Reshaping an antibody against ribonucleoside-diphosphate reductase

A glutamate stands out on one helix of our target, ribonucleoside-diphosphate reductase from Alphaproteobacteria. The starting antibody Fv meets it with two arginines and a tyrosine, while also reaching a neighbouring strand and nearby loops. None of these antibodies has been made or assayed, so every structure and outcome is a computed prediction.

Target sequence: MTSTARTRLPHRRPVVTEKIDAFGKALFISAGLDPATGQVQEVFFAGGKEGSAMDAIMADVGVVISVALQHGVPAEALARSIARIPLSPLRPEDLDGRPVATVPASPVGATLDWIIEIGATAKESGHG

Starting antibody: VH: QITLKESGPTLVKPTQTLTLTCTVSGFSLASANVHWIRQPPGKALEWLGVIKYDDDTAYNAAFMSRLTITKDNSKNQVVLTMNNMDPVDTATYYCARDRLYSKYLAYWGQGTLVTVSS VL: DIQMTQSPSSLSASVGDRVTITCKASQDIDDDLAWYQQKPGKAPKLLINDASYLNLGVPDRFSGSGYGTDFTFTISSLQPEDIATYFCQQYDELPLTFGQGTKLEIK

This is the structural model for those sequences.
């Protein structure tokens, strides 16, 4: 049985922020880390001054991702079914069953890729 | 663990071609951009160029005529080739990776000093 | 190309002092500015991205602010281990360009 208990972060926690400026709008992604494990446990977004529909959608996406992470769902599992597109047109060698390089199709996929990277980096830092 | 490591000759004669290899691990070159930067002794950092996840390249105009950056995703290697080296090209050469959607340099190799002299 | 002008070129301060370094861009770069620390013989270490956001593991005595063309980097209380060269980098457009650096020494 995977953990179903929700882990909430303390008020004082490490936060890392990055701007994604690739999907027609600049979005600031913030990741809150569990100080004990270094794992990302929350994500939230802010997009400039405008309260667009995209801002509202990404705010809700942040809540959904955060709740999932806090219930022990790995970011890799969340990313597994999120839309990706091929990096370049398929070639004859791609027909051999080799992995095709892909990139996220949306800010959601980009966020999950970034969360995975931050989690790996935090482990390497070892709180030193 | 994300790592980058520069390797190649530490001494090059004037007019020769420099070839440096950046070997990466902990990420895929097919989804990352890798930059080359150099620092002459006691001087400011100079950006040389980038090879992007989609193989597109951009070069600093000051070096564009003699600089080529290539990569092999399957070998986890990015290669800098710089023709017609001169003593003023003596510097520590770094490879570095940006973040996925931002061009600040979050991860750096340790650097390799290349001395150009007779 | 966007020129990044840093001041001062060098700075001497005592342990516990507040240290301020400025960086000016030749054109509007929004908040696309990073600050790095470099100790002798080492690769640069990222301290701050997007003008004001601390990188993971960076002590909170470091801070940054600014938007547009004028940016400020502050060490609120200088520590002995902060002896280094500090420089800014814009990433609004290619080529990436760096400030010439500020060499920080302890009095």
């Amino acid at each position: 049985m995977t953990s179903t208990a929700r882990t909430r972060l303390p008020h004082r926690r490490p936060v890392v922020t990055e701007k994604i400026d690739a999907f027609g709008k600049a979005l600031f992604i913030s990741a809150g880390l569990d100080p004990a494990t270094g794992q990302v446990q929350e994500v939230f977004f802010a997009g400039g001054k405008e309260g667009s529909a995209m801002d509202a959608i990404m705010a809700d996406v942040g809540v959904v991702i955060s709740v999932a992470l806090q219930h022990g769902v790995p970011a890799e599992a969340l990313a597994r079914s999120i839309a990706r597109i091929p990096l370049s047109p398929l070639r004859p060698e791609d027909l051999d069953g080799r992995p095709v390089a892909t990139v996220p199709a949306s800010p959601v996929g980009a966020t999950l890729d970034w969360i995975i990277e931050i989690g790996a980096t935090a482990k390497e830092s070892g709180h030193g | 663990q994300i790592t980058l490591k520069e390797s190649g000759p530490t001494l090059v004669k004037p007019t020769q071609t420099l070839t440096l290899t950046c070997t990466v691990s902990g990420f895929s070159l097919a989804s990352a951009n890798v930059h080359w930067i150099r620092q002459p002794p006691g001087k400011a950092l100079e950006w040389l160029g980038v090879i992007k996840y989609d193989d597109d390249t951009a070069y600093n105009a000051a070096f564009m005529s003699r600089l080529t950056i290539t990569k092999d995703n399957s070998k986890n290697q990015v290669v800098l080739t710089m023709n017609n080296m001169d003593p003023v090209d003596t510097a520590t050469y770094y490879c570095a990776r940006d973040r996925l959607y931002s061009k600040y340099l979050a991860y750096w190799g340790q650097g390799t000093l290349v001395t150009v002299s007779s | 190309d966007i020129q990044m002008t840093q001041s001062p070129s060098s700075l001497s301060a005592s342990v516990g002092d507040r240290v301020t370094i400025t960086c000016k861009a030749s054109q509007d770069i929004d908040d696309d500015l990073a600050w790095y620390q470099q100790k002798p013989g080492k690769a640069p270490k990222l301290l701050i991205n997007d003008a004001s956001y601390l990188n993971l593991g960076v002590p909170d005595r470091f801070s940054g602010s600014g938007y547009g063309t004028d940016f400020t980097f502050t060490i609120s209380s200088l520590q002995p281990e902060d002896i280094a060269t500090y420089f800014c980098q814009q990433y609004d457009e290619l080529p990436l360009t760096f400030g010439q650096g500020t060499k920080l020494e302890i009095k």

Numbering runs sequentially along each chain, without an antibody numbering scheme. Each trial modifies the reference, meaning the best design so far, and is judged against it.

Trial 1. Heavy-chain Arg97 forms a salt bridge with that glutamate, target Glu117. Where does Arg97 to Leu belong: stronger binder, weaker binder, or no change?

Result: A weaker binder is predicted, so Arg97 stays. The variant cannot be placed reliably on the target, but uncharged leucine cannot form a salt bridge, which probably explains the loss.

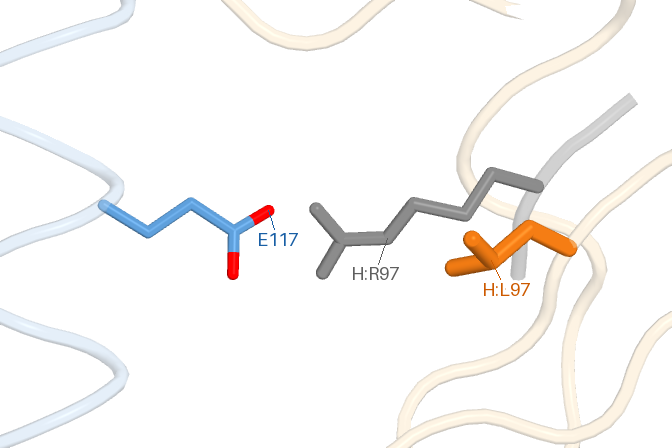
Heavy-chain Arg97 to Leu beside target Glu117, with the old side chain gray, the new one orange and the target blue. Each close-up shows one of several predicted models, with close polar atoms joined by dashes; a bond that most other predictions lack is treated as absent in the text.

Trial 2. Light-chain Leu56 rests against target Val16, Leu33 and Ala122. If we introduce Leu56 to Tyr, should we expect improvement?

Result: No, expect a steep decline. No dependable bound structure emerges, though a long ring with a polar tip may fit poorly into this small hydrophobic patch.

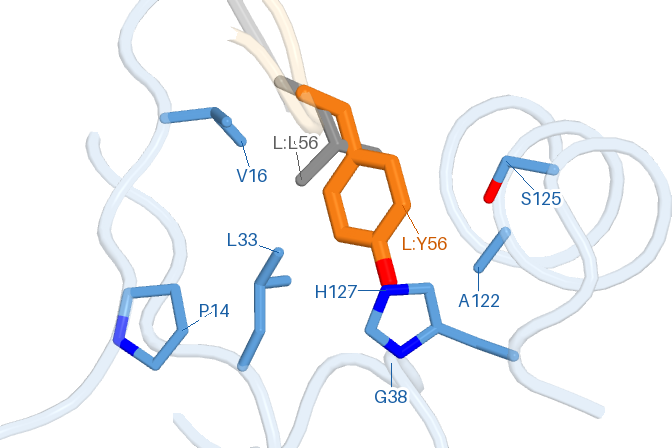
Light-chain Leu56 to Tyr near target Val16, Leu33 and Ala122.

Trial 3. Light-chain Asp32 pairs with target Lys19, and light-chain Leu56 covers the hydrophobic patch. What is your call on Asp32 to Glu with Leu56 to Trp: keep, cut, or indifferent?

Result: Cut; predicted binding is far worse, and the geometry is uncertain. Tryptophan may crowd the patch and the longer acid may misalign the salt bridge, but we cannot separate their effects.

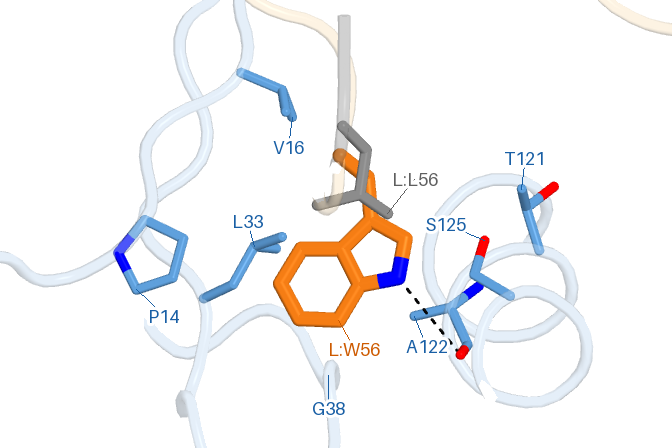
Light-chain Leu56 to Trp near target Val16, Leu33 and Ala122.

Trial 4. Heavy-chain Ser102 hydrogen-bonds to the backbone of target Lys19, while light-chain Tyr53 lies against target Thr17 and Phe28. Might Ser102 to Asn with Tyr53 to Asp bind more poorly?

Result: Yes, much poorer binding is expected. The new contacts are unclear. Losing an aromatic ring beside target Phe28 is a plausible cost, although the asparagine could also contribute.

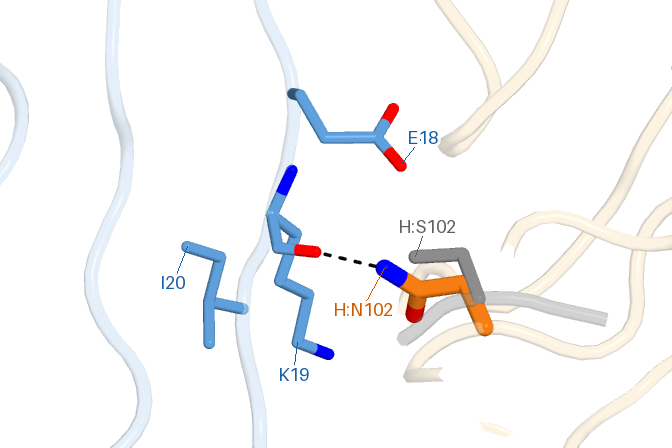
Heavy-chain Ser102 to Asn beside target Glu18, Lys19 and Ile20.

Trial 5. Return to light-chain Leu56, on target Val16, Leu33 and Ala122. Can we order Leu56 to Thr without worrying about losing binding?

Result: No, binding is predicted to drop sharply. There is no trustworthy structure to inspect, but threonine is shorter and more polar. Together with the tyrosine result, this suggests that the patch favors a medium-sized hydrophobic side chain.

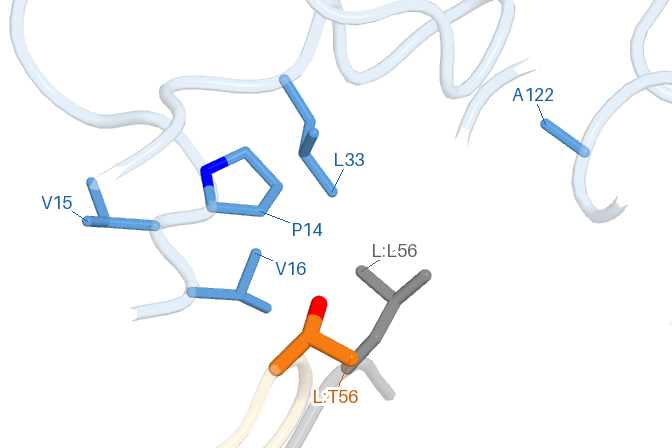
Light-chain Leu56 to Thr near target Val16, Leu33 and Ala122.

Trial 6. Heavy-chain Arg99 forms salt bridges with target Glu18 and Glu117, as light-chain Asp32 does with target Lys19. How would you sort Arg99 to Lys with Asp32 to Tyr: stronger, weaker, or unchanged?

Result: Far weaker in the prediction, with no settled placement. Lysine keeps the charge but may not span both glutamates, and tyrosine gives up a charge pair. Either could be responsible.

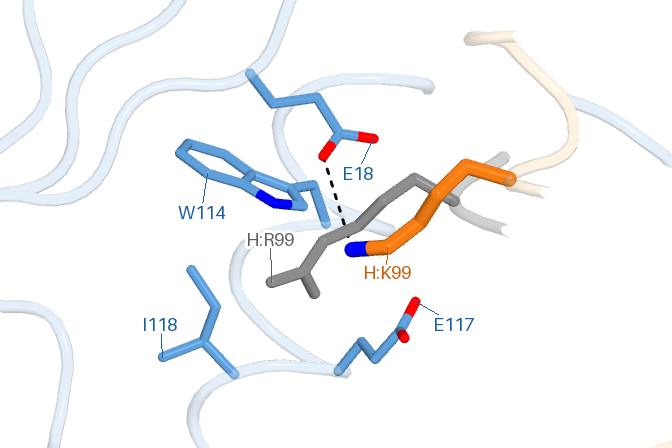
Heavy-chain Arg99 to Lys among target Glu18, Trp114, Glu117 and Ile118.

Trial 7. Heavy-chain Leu100 has no consistent target partner, while light-chain Asp50 touches target Lys19 and Phe28. Should we expect Leu100 to Ile with Asp50 to Glu to improve the binder?

Result: No, expect a decline. Without reliable contacts, the cause remains open; the longer acid may fit badly, or isoleucine's branching may disturb its loop.

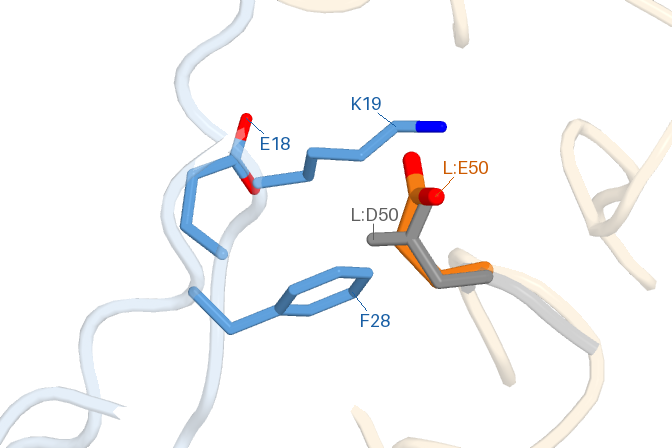
Light-chain Asp50 to Glu beside target Glu18, Lys19 and Phe28.

Trial 8. Heavy-chain Tyr104 leans on target Glu18 and hydrogen-bonds to it. Give me a call on Tyr104 to Leu: keep, cut, or indifferent?

Result: Keep; predicted binding improves greatly, and this becomes the reference. Leucine still touches Glu18, without the hydrogen bond, and heavy-chain Ser102 loses its bond to target Lys19. However, heavy-chain Tyr101 gains a backbone-to-backbone hydrogen bond with target Asp21 and contact with target Pro104. The smaller residue may let the loop settle better along the strand.

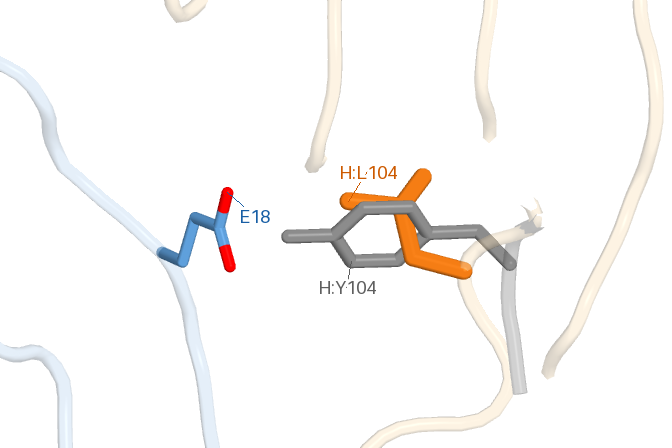
Heavy-chain Tyr104 to Leu beside target Glu18.

Trial 9. Heavy-chain Ala30 only grazes target Leu87. Might Ala30 to Leu bind more poorly?

Result: No; predicted binding is similar, and the reference keeps alanine. Leucine reaches target Ala101, but that contact alone apparently adds little.

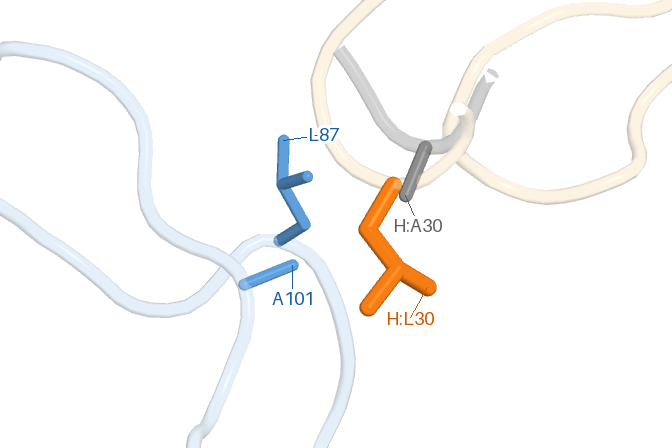
Heavy-chain Ala30 to Leu near target Leu87 and Ala101.

Trial 10. Heavy-chain Leu104 sits against target Glu18. Can we order Leu104 to Gly without risking binding?

Result: No, a large drop is expected, and the bound arrangement is uncertain. Glycine removes the side chain and adds flexibility. Perhaps this loop needs some bulk for support, though less than tyrosine brings.

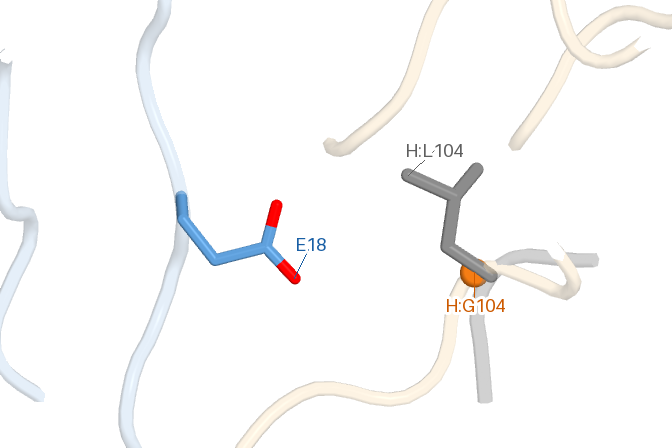
Heavy-chain Leu104 to Gly beside target Glu18.

Trial 11. In the reference, light-chain Asp50 touches target Lys19 and hydrogen-bonds to its backbone. Which bin takes Asp50 to Asn: stronger, weaker, or no change?

Result: A stronger binder is predicted, and it becomes the reference. Asparagine keeps the backbone bond and lies against target Phe28. Heavy-chain Leu104 loses contact with target Glu18, and light-chain Leu56 with target Leu33. A neutral amide probably suits an aromatic neighbour better because it sheds water more easily than a charged acid.

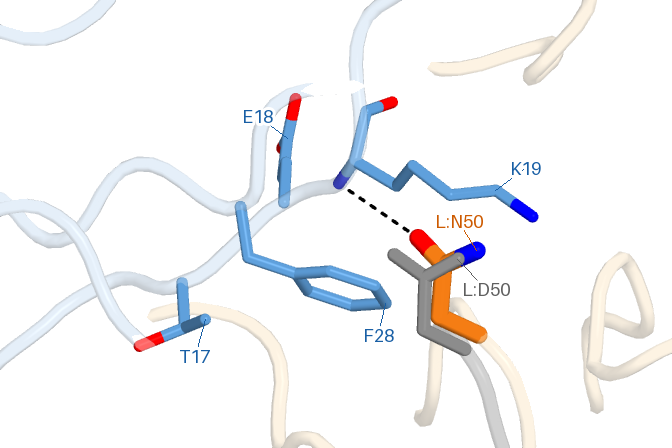
Light-chain Asp50 to Asn among target Thr17, Glu18, Lys19 and Phe28.

Trial 12. Heavy-chain Arg97 pairs with target Glu117, while heavy-chain Arg99 pairs with target Glu18 and touches target Ile118. If we introduce Arg97 to Asn and Arg99 to Tyr, should binding improve?

Result: No, expect a severe decline. The variant has no convincing fit, and removing both positive charges opposite the glutamates is the likely cause, though each replacement's share is unknown.

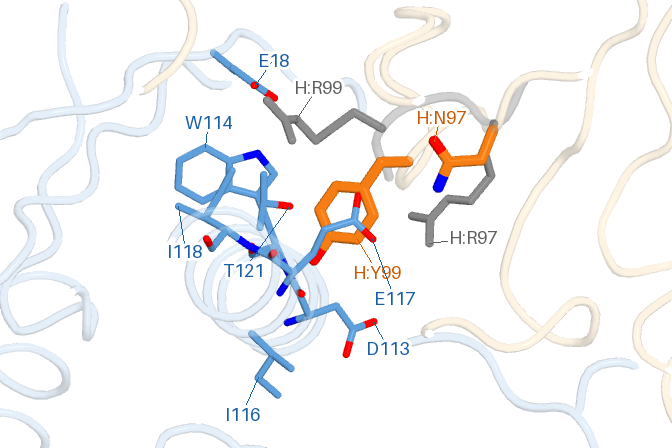
Heavy-chain Arg97 to Asn and Arg99 to Tyr, laid onto the reference's pose, near target Glu18, Glu117 and Ile118.

Trial 13. Heavy-chain Leu100 now contacts target Asp113 and Glu117, and light-chain Leu56 contacts target Val16 and Ala122. Keep, cut, or indifferent for Leu100 to Val with Leu56 to Thr?

Result: Cut; modelled binding worsens. Valine merely brushes target Val103, and threonine scarcely reaches target Val16. Heavy-chain Arg99 trades target Ile118 for contact with target Trp114 and a salt bridge to Glu117. Both shorter side chains seem to sacrifice packing, although only threonine has been examined alone.

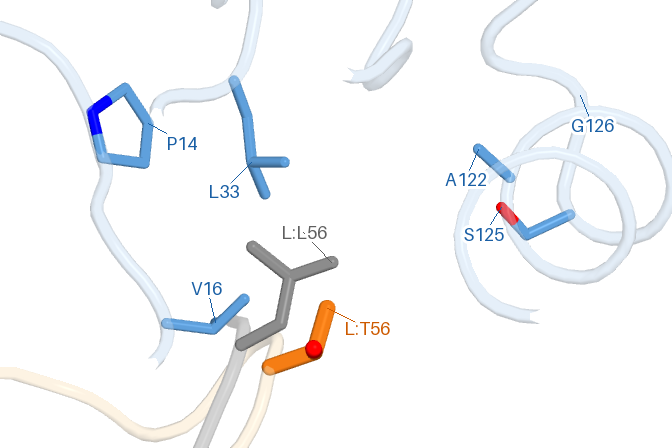
Light-chain Leu56 to Thr near target Val16, Leu33, Ala122 and Ser125.

Trial 14. Heavy-chain Tyr107 hydrogen-bonds to target Glu117 and Thr121, while light-chain Leu56 covers target Val16 and Ala122. Might Tyr107 to Asn with Leu56 to Asp bind more poorly?

Result: Yes, far poorer binding is expected. Asparagine makes no lasting contact, and aspartate retains only Val16. Heavy-chain Leu100 loses its packing and heavy-chain Arg99 leaves target Ile118. New bonds from Arg99 to target Glu117 and from heavy-chain Ser102 to target Glu18 apparently cannot compensate. The missing ring and a charge on the hydrophobic patch may both matter.

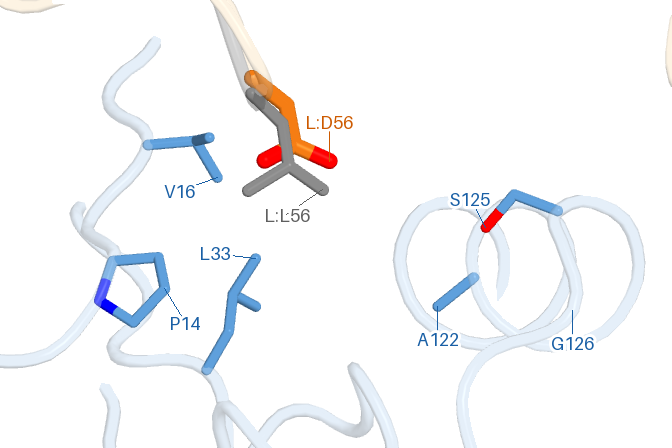
Light-chain Leu56 to Asp near target Val16, Leu33 and Ala122.

Trial 15. Heavy-chain Ala30 just skims target Ala101, and heavy-chain Tyr53 rests on target Leu87 and Val103. Can we order Ala30 to Leu with Tyr53 to Pro without fear of losing binding?

Result: Yes, binding is predicted to improve, and both replacements enter the reference. Leucine spreads across target Pro99, Val100 and Ala101, proline retains Leu87, and heavy-chain Asp54 gains contact with target Ser88. Since leucine alone makes little difference in an earlier reference, proline may help it reach the target loop, but no trial isolates proline.

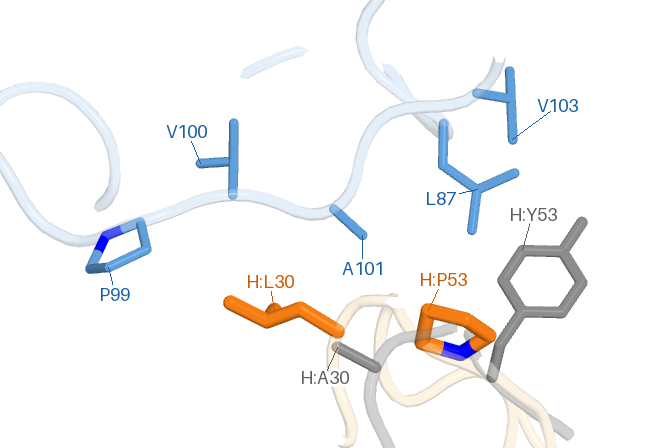
Heavy-chain Ala30 to Leu and Tyr53 to Pro near target Leu87, Pro99, Val100, Ala101 and Val103.

The best design overall carries heavy-chain Ala30 to Leu, Tyr53 to Pro and Tyr104 to Leu, plus light-chain Asp50 to Asn. Its interface is modelled with confidence, and it is predicted to bind far better than the start.

Final antibody: VH: QITLKESGPTLVKPTQTLTLTCTVSGFSLLSANVHWIRQPPGKALEWLGVIKPDDDTAYNAAFMSRLTITKDNSKNQVVLTMNNMDPVDTATYYCARDRLYSKLLAYWGQGTLVTVSS VL: DIQMTQSPSSLSASVGDRVTITCKASQDIDDDLAWYQQKPGKAPKLLINNASYLNLGVPDRFSGSGYGTDFTFTISSLQPEDIATYFCQQYDELPLTFGQGTKLEIK

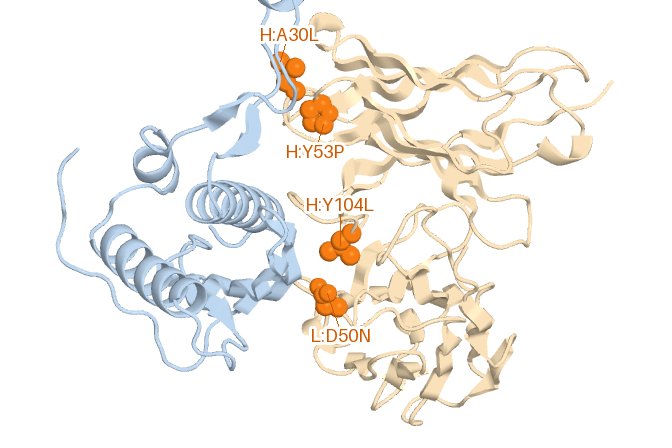
The whole final complex, with the target pale blue, the antibody pale orange and the side chains that differ from the start as orange spheres.

What, then, does this target want? Around target Glu117 and Glu18, the predictions favor positive charge from heavy-chain Arg97 and Arg99, alongside the hydrogen-bonding ring of heavy-chain Tyr107 and packing from heavy-chain Leu100 and Tyr101. At target Lys19 and Phe28, they favor the light-chain arrangement of acidic Asp31 and Asp32, neutral Asn50 and aromatic Tyr53. Among these, only Arg97 and Asn50 have support from single replacements; the rest rely on contacts or paired changes.

The predictions also favor leucine at light-chain position 56, against target Val16 and Ala122, and at heavy-chain position 104, where it may chiefly shape the loop. Heavy-chain Leu30 and Pro53 together suit the target's nonpolar loop residues. By the same predictions, avoid stripping positive charge from opposite the glutamates, placing bulky aromatic or short polar residues at light-chain position 56, and using tyrosine or glycine at heavy-chain position 104.